The surface covered by this nanobody was a patch of helices and short connecting loops on bacterial holo-[acyl-carrier-protein] synthase, where leucine, isoleucine and tyrosine side chains lay among polar and charged ones. All structures and binding effects described here came from computation, not experiment.

Target sequence: MVKGVGIDIVSVKRIEKILNTYGYRFIKRILSDSELKELEKKGNTAEFLAGRFAVKEAITKTLDKATPFNQIEIIYNENSKPMVRNFPDIFISISHEKDFAIAVAIRVKI

Starting nanobody: QVQLQESGGGLVQAGGSLRLSCAASGRTYGINSIGWFRQAPGKEREFVAAIKWFAGGTKYVDSVKGRFTISRDNSKNTVYLEMNSLKPEDTAVYYCGASLEPGPLSSSTGSYDYWGQGTQVTVSS

Computed backbone of the complex, before any changes:
Amino acid sequence: MVKGVGIDIVSVKRIEKILNTYGYRFIKRILSDSELKELEKKGNTAEFLAGRFAVKEAITKTLDKATPFNQIEIIYNENSKPMVRNFPDIFISISHEKDFAIAVAIRVKI
Amino acid sequence: QVQLQESGGGLVQAGGSLRLSCAASGRTYGINSIGWFRQAPGKEREFVAAIKWFAGGTKYVDSVKGRFTISRDNSKNTVYLEMNSLKPEDTAVYYCGASLEPGPLSSSTGSYDYWGQGTQVTVSS
């Protein structure tokens, strides 16, 4: 049974502007330590952050209480599908199109 | 830590063009701006151009305005300096530097935390 659905869309250009103003401090608010290590391997910081911001916003819309974004950890299973660590009842998907990232989160009763 | 690698230098005749690259690796998400500087023999390292890492604000020294263009390709963690209408006075070792501080672009070497090893540009008459 579905208990909640969240969706969010994020502009990459908006993330770039925030990064220009706040720099690394913004990144640390959004990403967990494991995601920071993942970002080090990728070349497009603003695009990566747009996806993670979008999915964490979508996840937050399914929760009863706000959780800091850097405490929501996105990980991958053996099939390279994104998962939320310690939230087995939340399923996510993330997509990118040019200048945007979109994400969905579905919370289920288990 | 950030590592910077310049490339694209060489010998060119006056009036010619070169494109320099500054490739960044390591913790590149910490970079806020990249600057190009140059140093001729017996002279101080001087500012050439700078660009914001994430959004495209730029700054140039007056002597290169209209001839040089700084740009970025964040998918490759690379900043470019396209140099046109080159003059013998442009002969120098060109260095890129990375600043980790948010804020206005700086023309001061002291504002840059990491440096590449440099690439030689030689412009002949």

Residues are numbered sequentially along each chain, not by an antibody scheme. Initially, the binder's CDR1 rested R27 against target E40, and Y29 against target Y24, I27, L36, L39 and E40. In CDR2, K52 and A55 met target N20, while F54 lay on target E16, L19 and T45. CDR3 placed P102 on target Y22. Each trial mutated the reference, the best binder so far, and was compared with it.

The first trial, F54Y in CDR2, improved predicted binding. Tyrosine kept the contacts with target L19 and T45 but left E16, and binder Y29 lost target L36. The added hydroxyl may have suited this partly polar site, although no new hydrogen bond explained the gain. This variant became the reference.

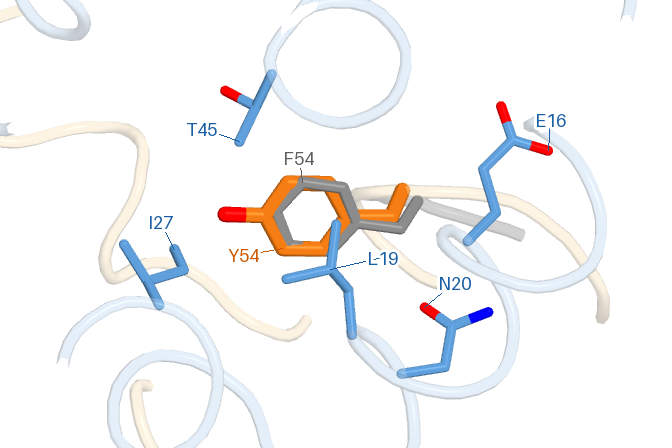
F54Y beside target E16, L19, N20, I27 and T45, with the old side chain gray, the new one orange and target residues blue. Dashes in these pictures mark polar contacts in a single prediction; some don't hold up in repeat predictions, and the text doesn't count them.

The next trial combined G30Y in CDR1 with Y54W and A55S in CDR2, and was strongly favored by the calculation. Y30 reached target Y24, where glycine had made no lasting contact. The larger W54 ring spread across target L19, N20, I27, N44, T45, A46 and L49, while S55 gave up alanine's contact with target E16 and backbone hydrogen bond to N20. Binder Y29 regained target L36 but lost Y24, L39 and its hydrogen bond to E40.

Hydrogen bonds also appeared from the binder's T28 backbone to target N44, and from binder W53 to the N44 backbone. Greater burial of nonpolar surface plausibly helped, but no single mutation could be credited. All three entered the reference.

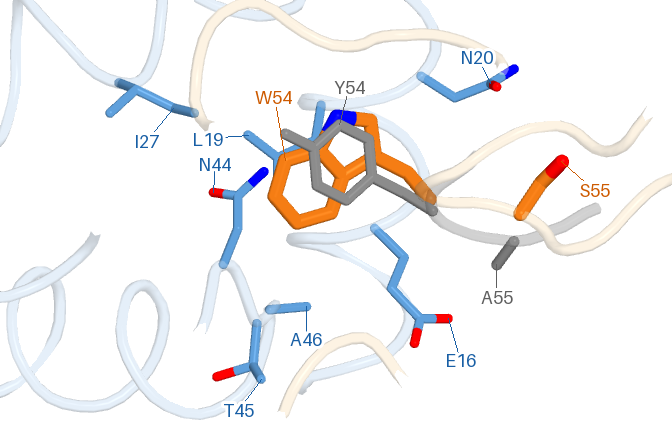
Y54W and A55S with target E16, L19, N20, I27, N44, T45 and A46.

K52Y, in CDR2, was predicted to be very harmful. Tyrosine lay against target N20, which lysine had only grazed, but the binder shifted and T28 and W53 lost their hydrogen bonds to target N44. The ring may have fitted only at the expense of the wider interface.

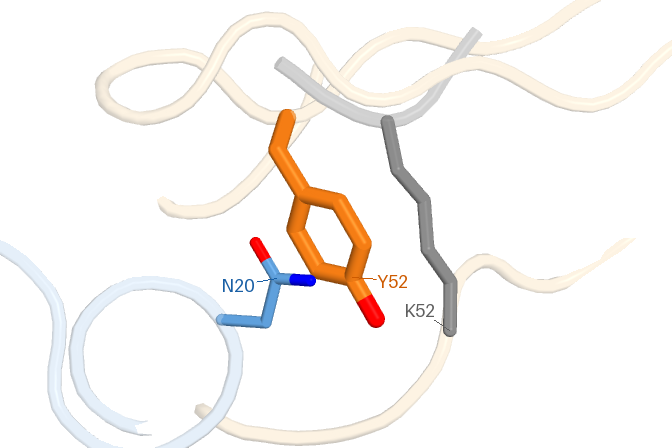
K52Y beside target N20.

Y29F, in CDR1, greatly reduced predicted binding. Phenylalanine retained target I27 and E40 and exchanged L36 for Y24, while the same bonds to target N44 disappeared. A polar group on the ring seemed to matter, even though the reference tyrosine had no hydrogen bond to E40 to lose.

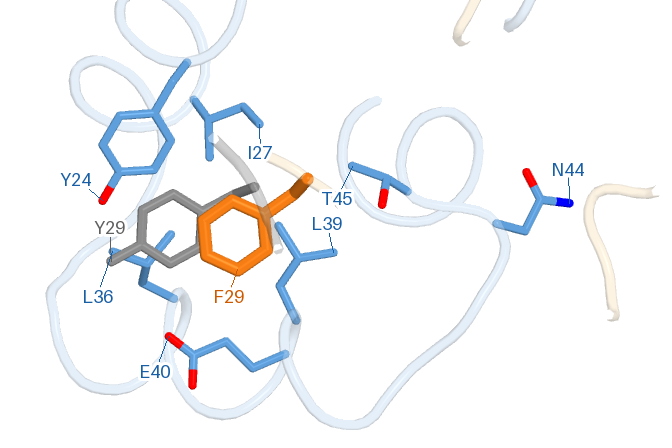
Y29F among target Y24, I27, L36, L39, E40, N44 and T45.

The calculation disfavored Y30W. Like tyrosine, tryptophan lay on target Y24, so the bigger ring found no new partner. Binder Y29 picked up Y24 as well, but W54 lost target N20. Tyrosine therefore stayed.

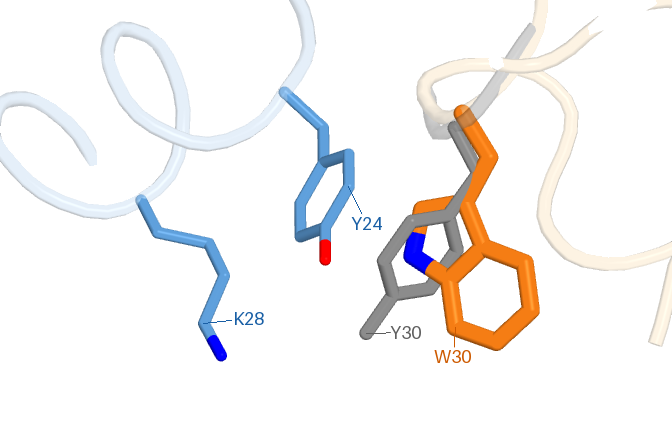
Y30W near target Y24 and K28.

R27S, in CDR1, was strongly disfavored by the calculation. Serine formed a hydrogen bond to target E40, which arginine had scarcely reached, but the T28 and W53 bonds to target N44 were lost. Arginine may have supported the loop's shape or offered a useful positive charge near the glutamate.

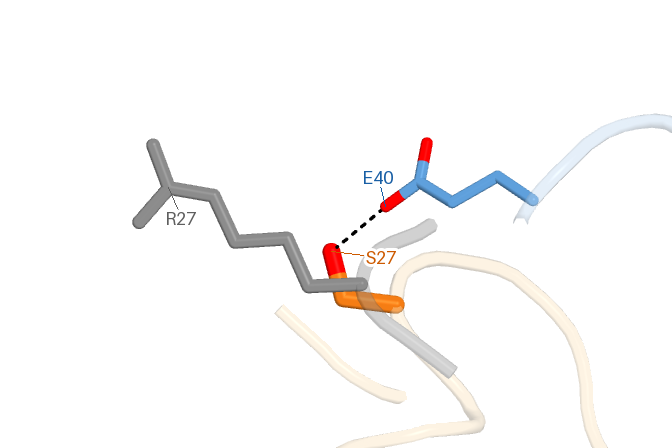
R27S beside target E40.

With G26V, at the neighboring position, predicted binding fell sharply. Glycine had brushed target E40, whereas valine made no lasting contact, and those N44 bonds again vanished. Glycine allows backbone angles that a branched residue resists, so valine perhaps distorted CDR1.

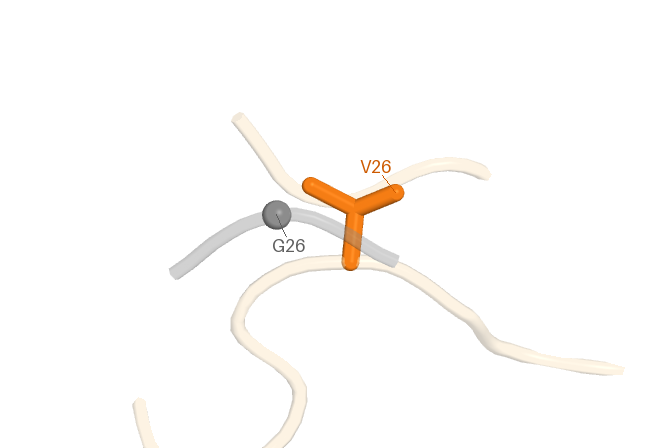
G26V, with no target residue close enough to be drawn.

K52S was predicted to be very harmful. Serine turned lysine's glancing contact with target N20 into a hydrogen bond, and binder R27 and Y29 gained a salt bridge and a hydrogen bond, respectively, with target E40. These additions apparently could not offset the loss of the T28 and W53 bonds to target N44.

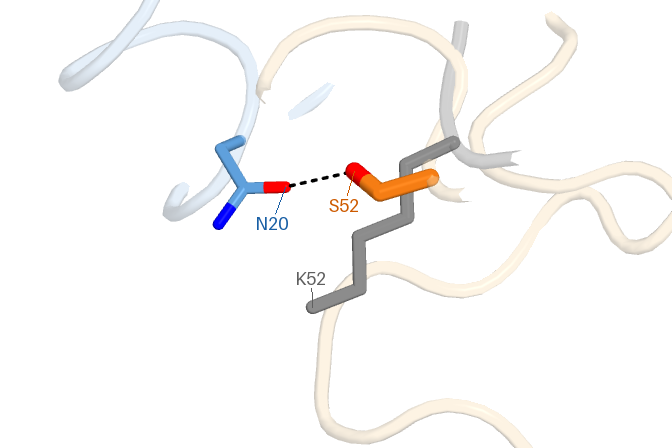
K52S beside target N20.

N32D, in CDR1, reduced predicted binding by a large margin. Asparagine had lightly touched target L19 and G23, but aspartate held no contact, the binder moved, and the same N44 bonds broke. A charge was probably costly beside this uncharged surface.

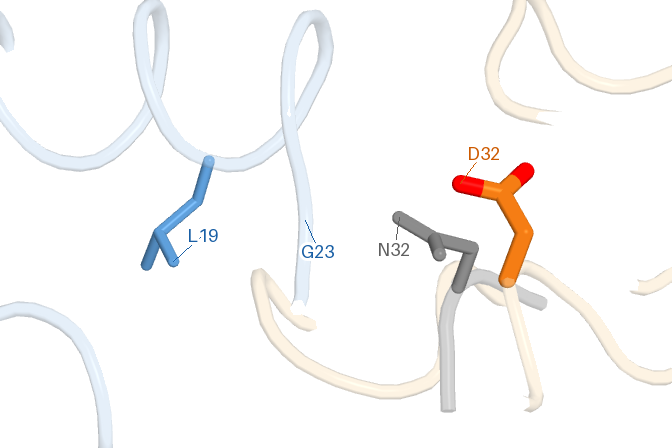
N32D near target L19 and G23.

The calculation strongly disfavored Y30V. Valine still touched target Y24, and binder Y29 gained contacts, but T28 and W53 came away from target N44. Since tryptophan had also fallen short, position 30 seemed to prefer an aromatic ring of tyrosine's size.

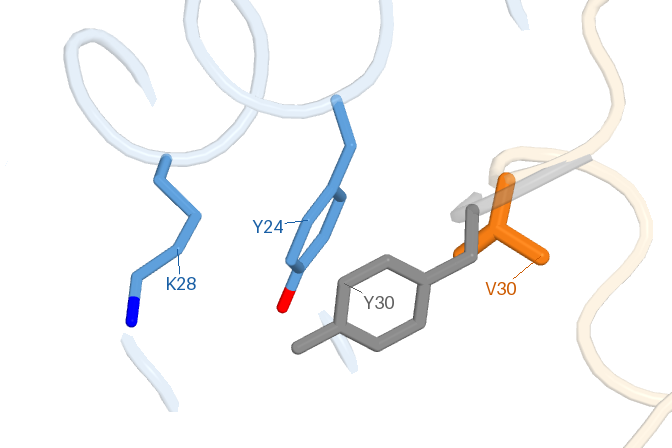
Y30V near target Y24 and K28.

K52D greatly reduced predicted binding. It reversed the charge of a side chain at the edge of target N20, and the resulting complex could not be modelled reliably, so no particular contact could be blamed.

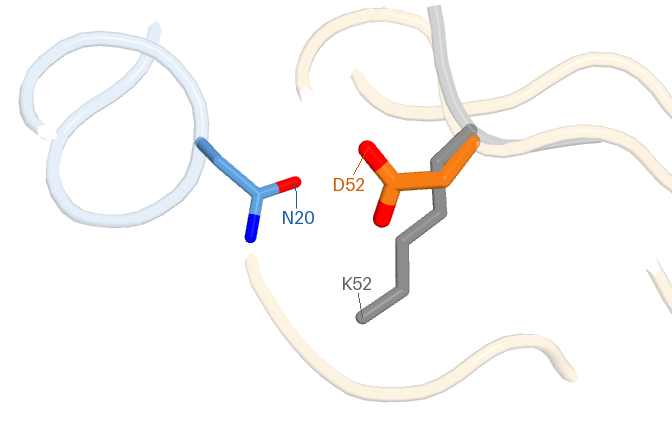
K52D near target N20, with the variant laid onto the reference pose.

R27Y was predicted to be very harmful. With a ring replacing the arginine near target E40, the binder's placement became too uncertain to interpret. Serine and tyrosine had both removed a flexible, positive side chain, which suggested a role for it beyond direct contact.

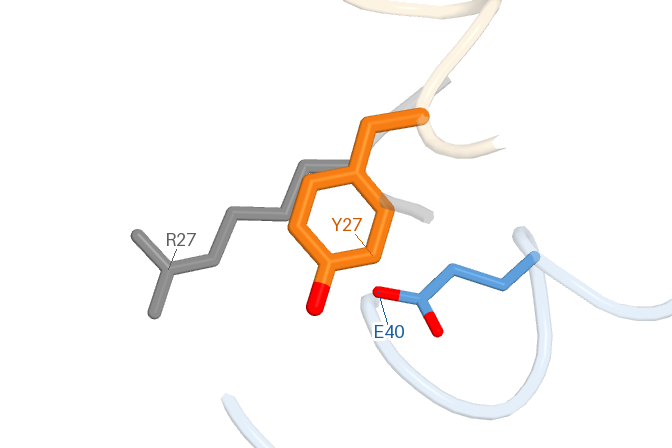
R27Y beside target E40.

K52H was disfavored by the calculation. Histidine skimmed target N20 much as lysine had, while binder W54 lost its contact with that residue. It cost less than tyrosine, serine or aspartate, but lysine remained. Its length and charge together may have mattered, though the contacts did not show how.

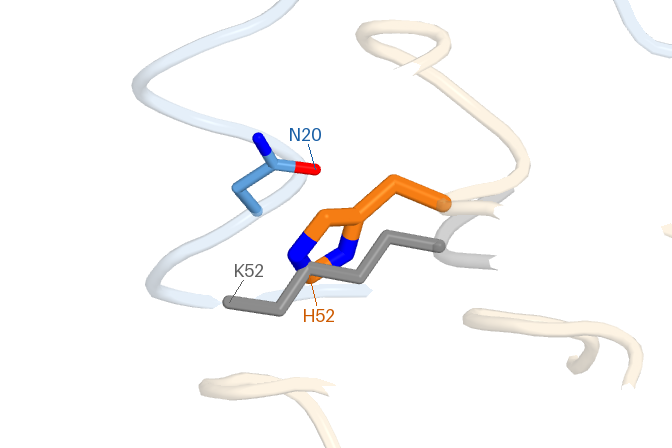
K52H beside target N20.

Y29W improved predicted binding. Tryptophan kept target I27, L36 and E40, added Y24 and K28, and formed a hydrogen bond to E40. Its indole offers both a broad nonpolar face and an NH donor, a likely match for a hydrophobic patch bordered by glutamate. The mutation was carried into the reference.

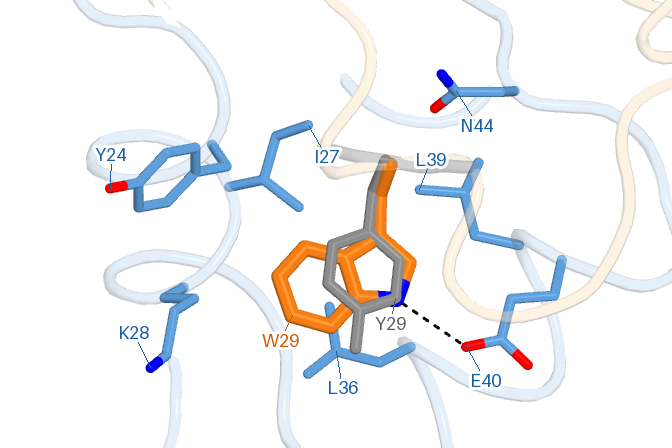
Y29W among target Y24, I27, K28, L36, L39, E40 and N44.

E101D, in CDR3, left predicted binding essentially unchanged. The shorter aspartate lost glutamate's hydrogen bond to target Y24 and salt bridge with target R25. Those interactions may have been worth little in competition with water. With nothing gained, the reference kept E101.

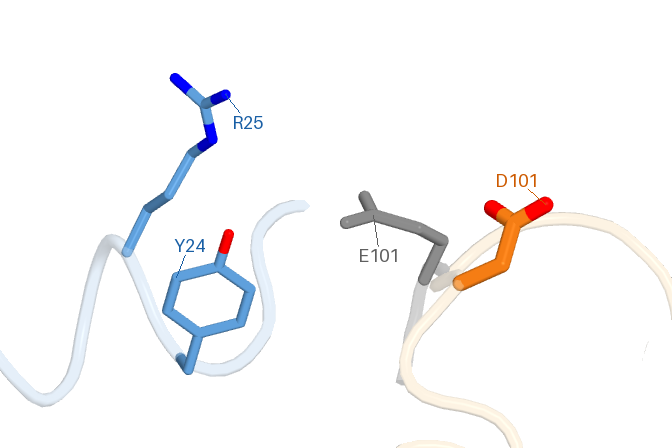
E101D near target Y24 and R25.

W29N was strongly disfavored by the calculation, and no dependable pose emerged. Asparagine could still donate a hydrogen bond, but it lacked the ring that had covered target Y24, I27, K28 and L36. Read alongside phenylalanine, this suggested that position 29 needed aromatic bulk and a polar group together.

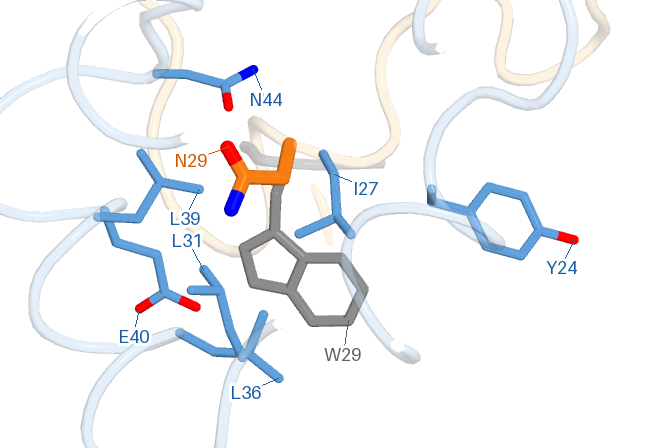
W29N laid onto the reference pose, near target Y24, I27, L36, L39, E40 and N44.

The best design overall carried Y29W, G30Y, F54W and A55S. Its predicted binding was greatly improved over the start, and its interface was modelled with confidence.

Final nanobody: QVQLQESGGGLVQAGGSLRLSCAASGRTWYINSIGWFRQAPGKEREFVAAIKWWSGGTKYVDSVKGRFTISRDNSKNTVYLEMNSLKPEDTAVYYCGASLEPGPLSSSTGSYDYWGQGTQVTVSS

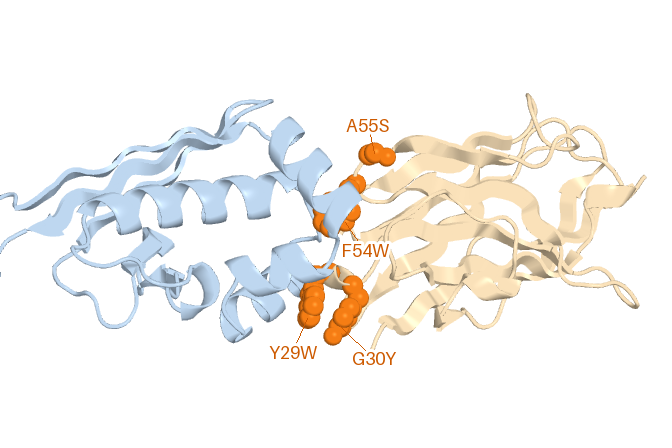
The final complex, with the target pale blue, the binder pale orange and side chains that differ from the start as orange spheres.

For this target, the predictions favored large aromatic side chains on two hydrophobic patches. Binder position 29 did best with tryptophan, covering target Y24, I27, K28 and L36 while bonding to E40. Tryptophan at binder position 54, tested only in combination, covered the patch around target L19, I27, A46 and L49. Tyrosine was preferred at binder position 30, against target Y24.

The favored pose also held target N44 through hydrogen bonds from binder T28 and W53, joined in the final model by framework residues N74 and N77. Loss of the T28 and W53 bonds accompanied many of the largest predicted setbacks, even when new contacts formed elsewhere. In CDR3, P102 rested on target T21 and Y22, and shortening E101 was predicted to be harmless.

The calculations argued against a small side chain or a ring without a polar group at binder position 29, valine or tryptophan at 30, and aspartate at 32 or 52. They favored keeping the binder's G26, R27, N32 and K52, which hardly touched the target yet tolerated none of the replacements tried.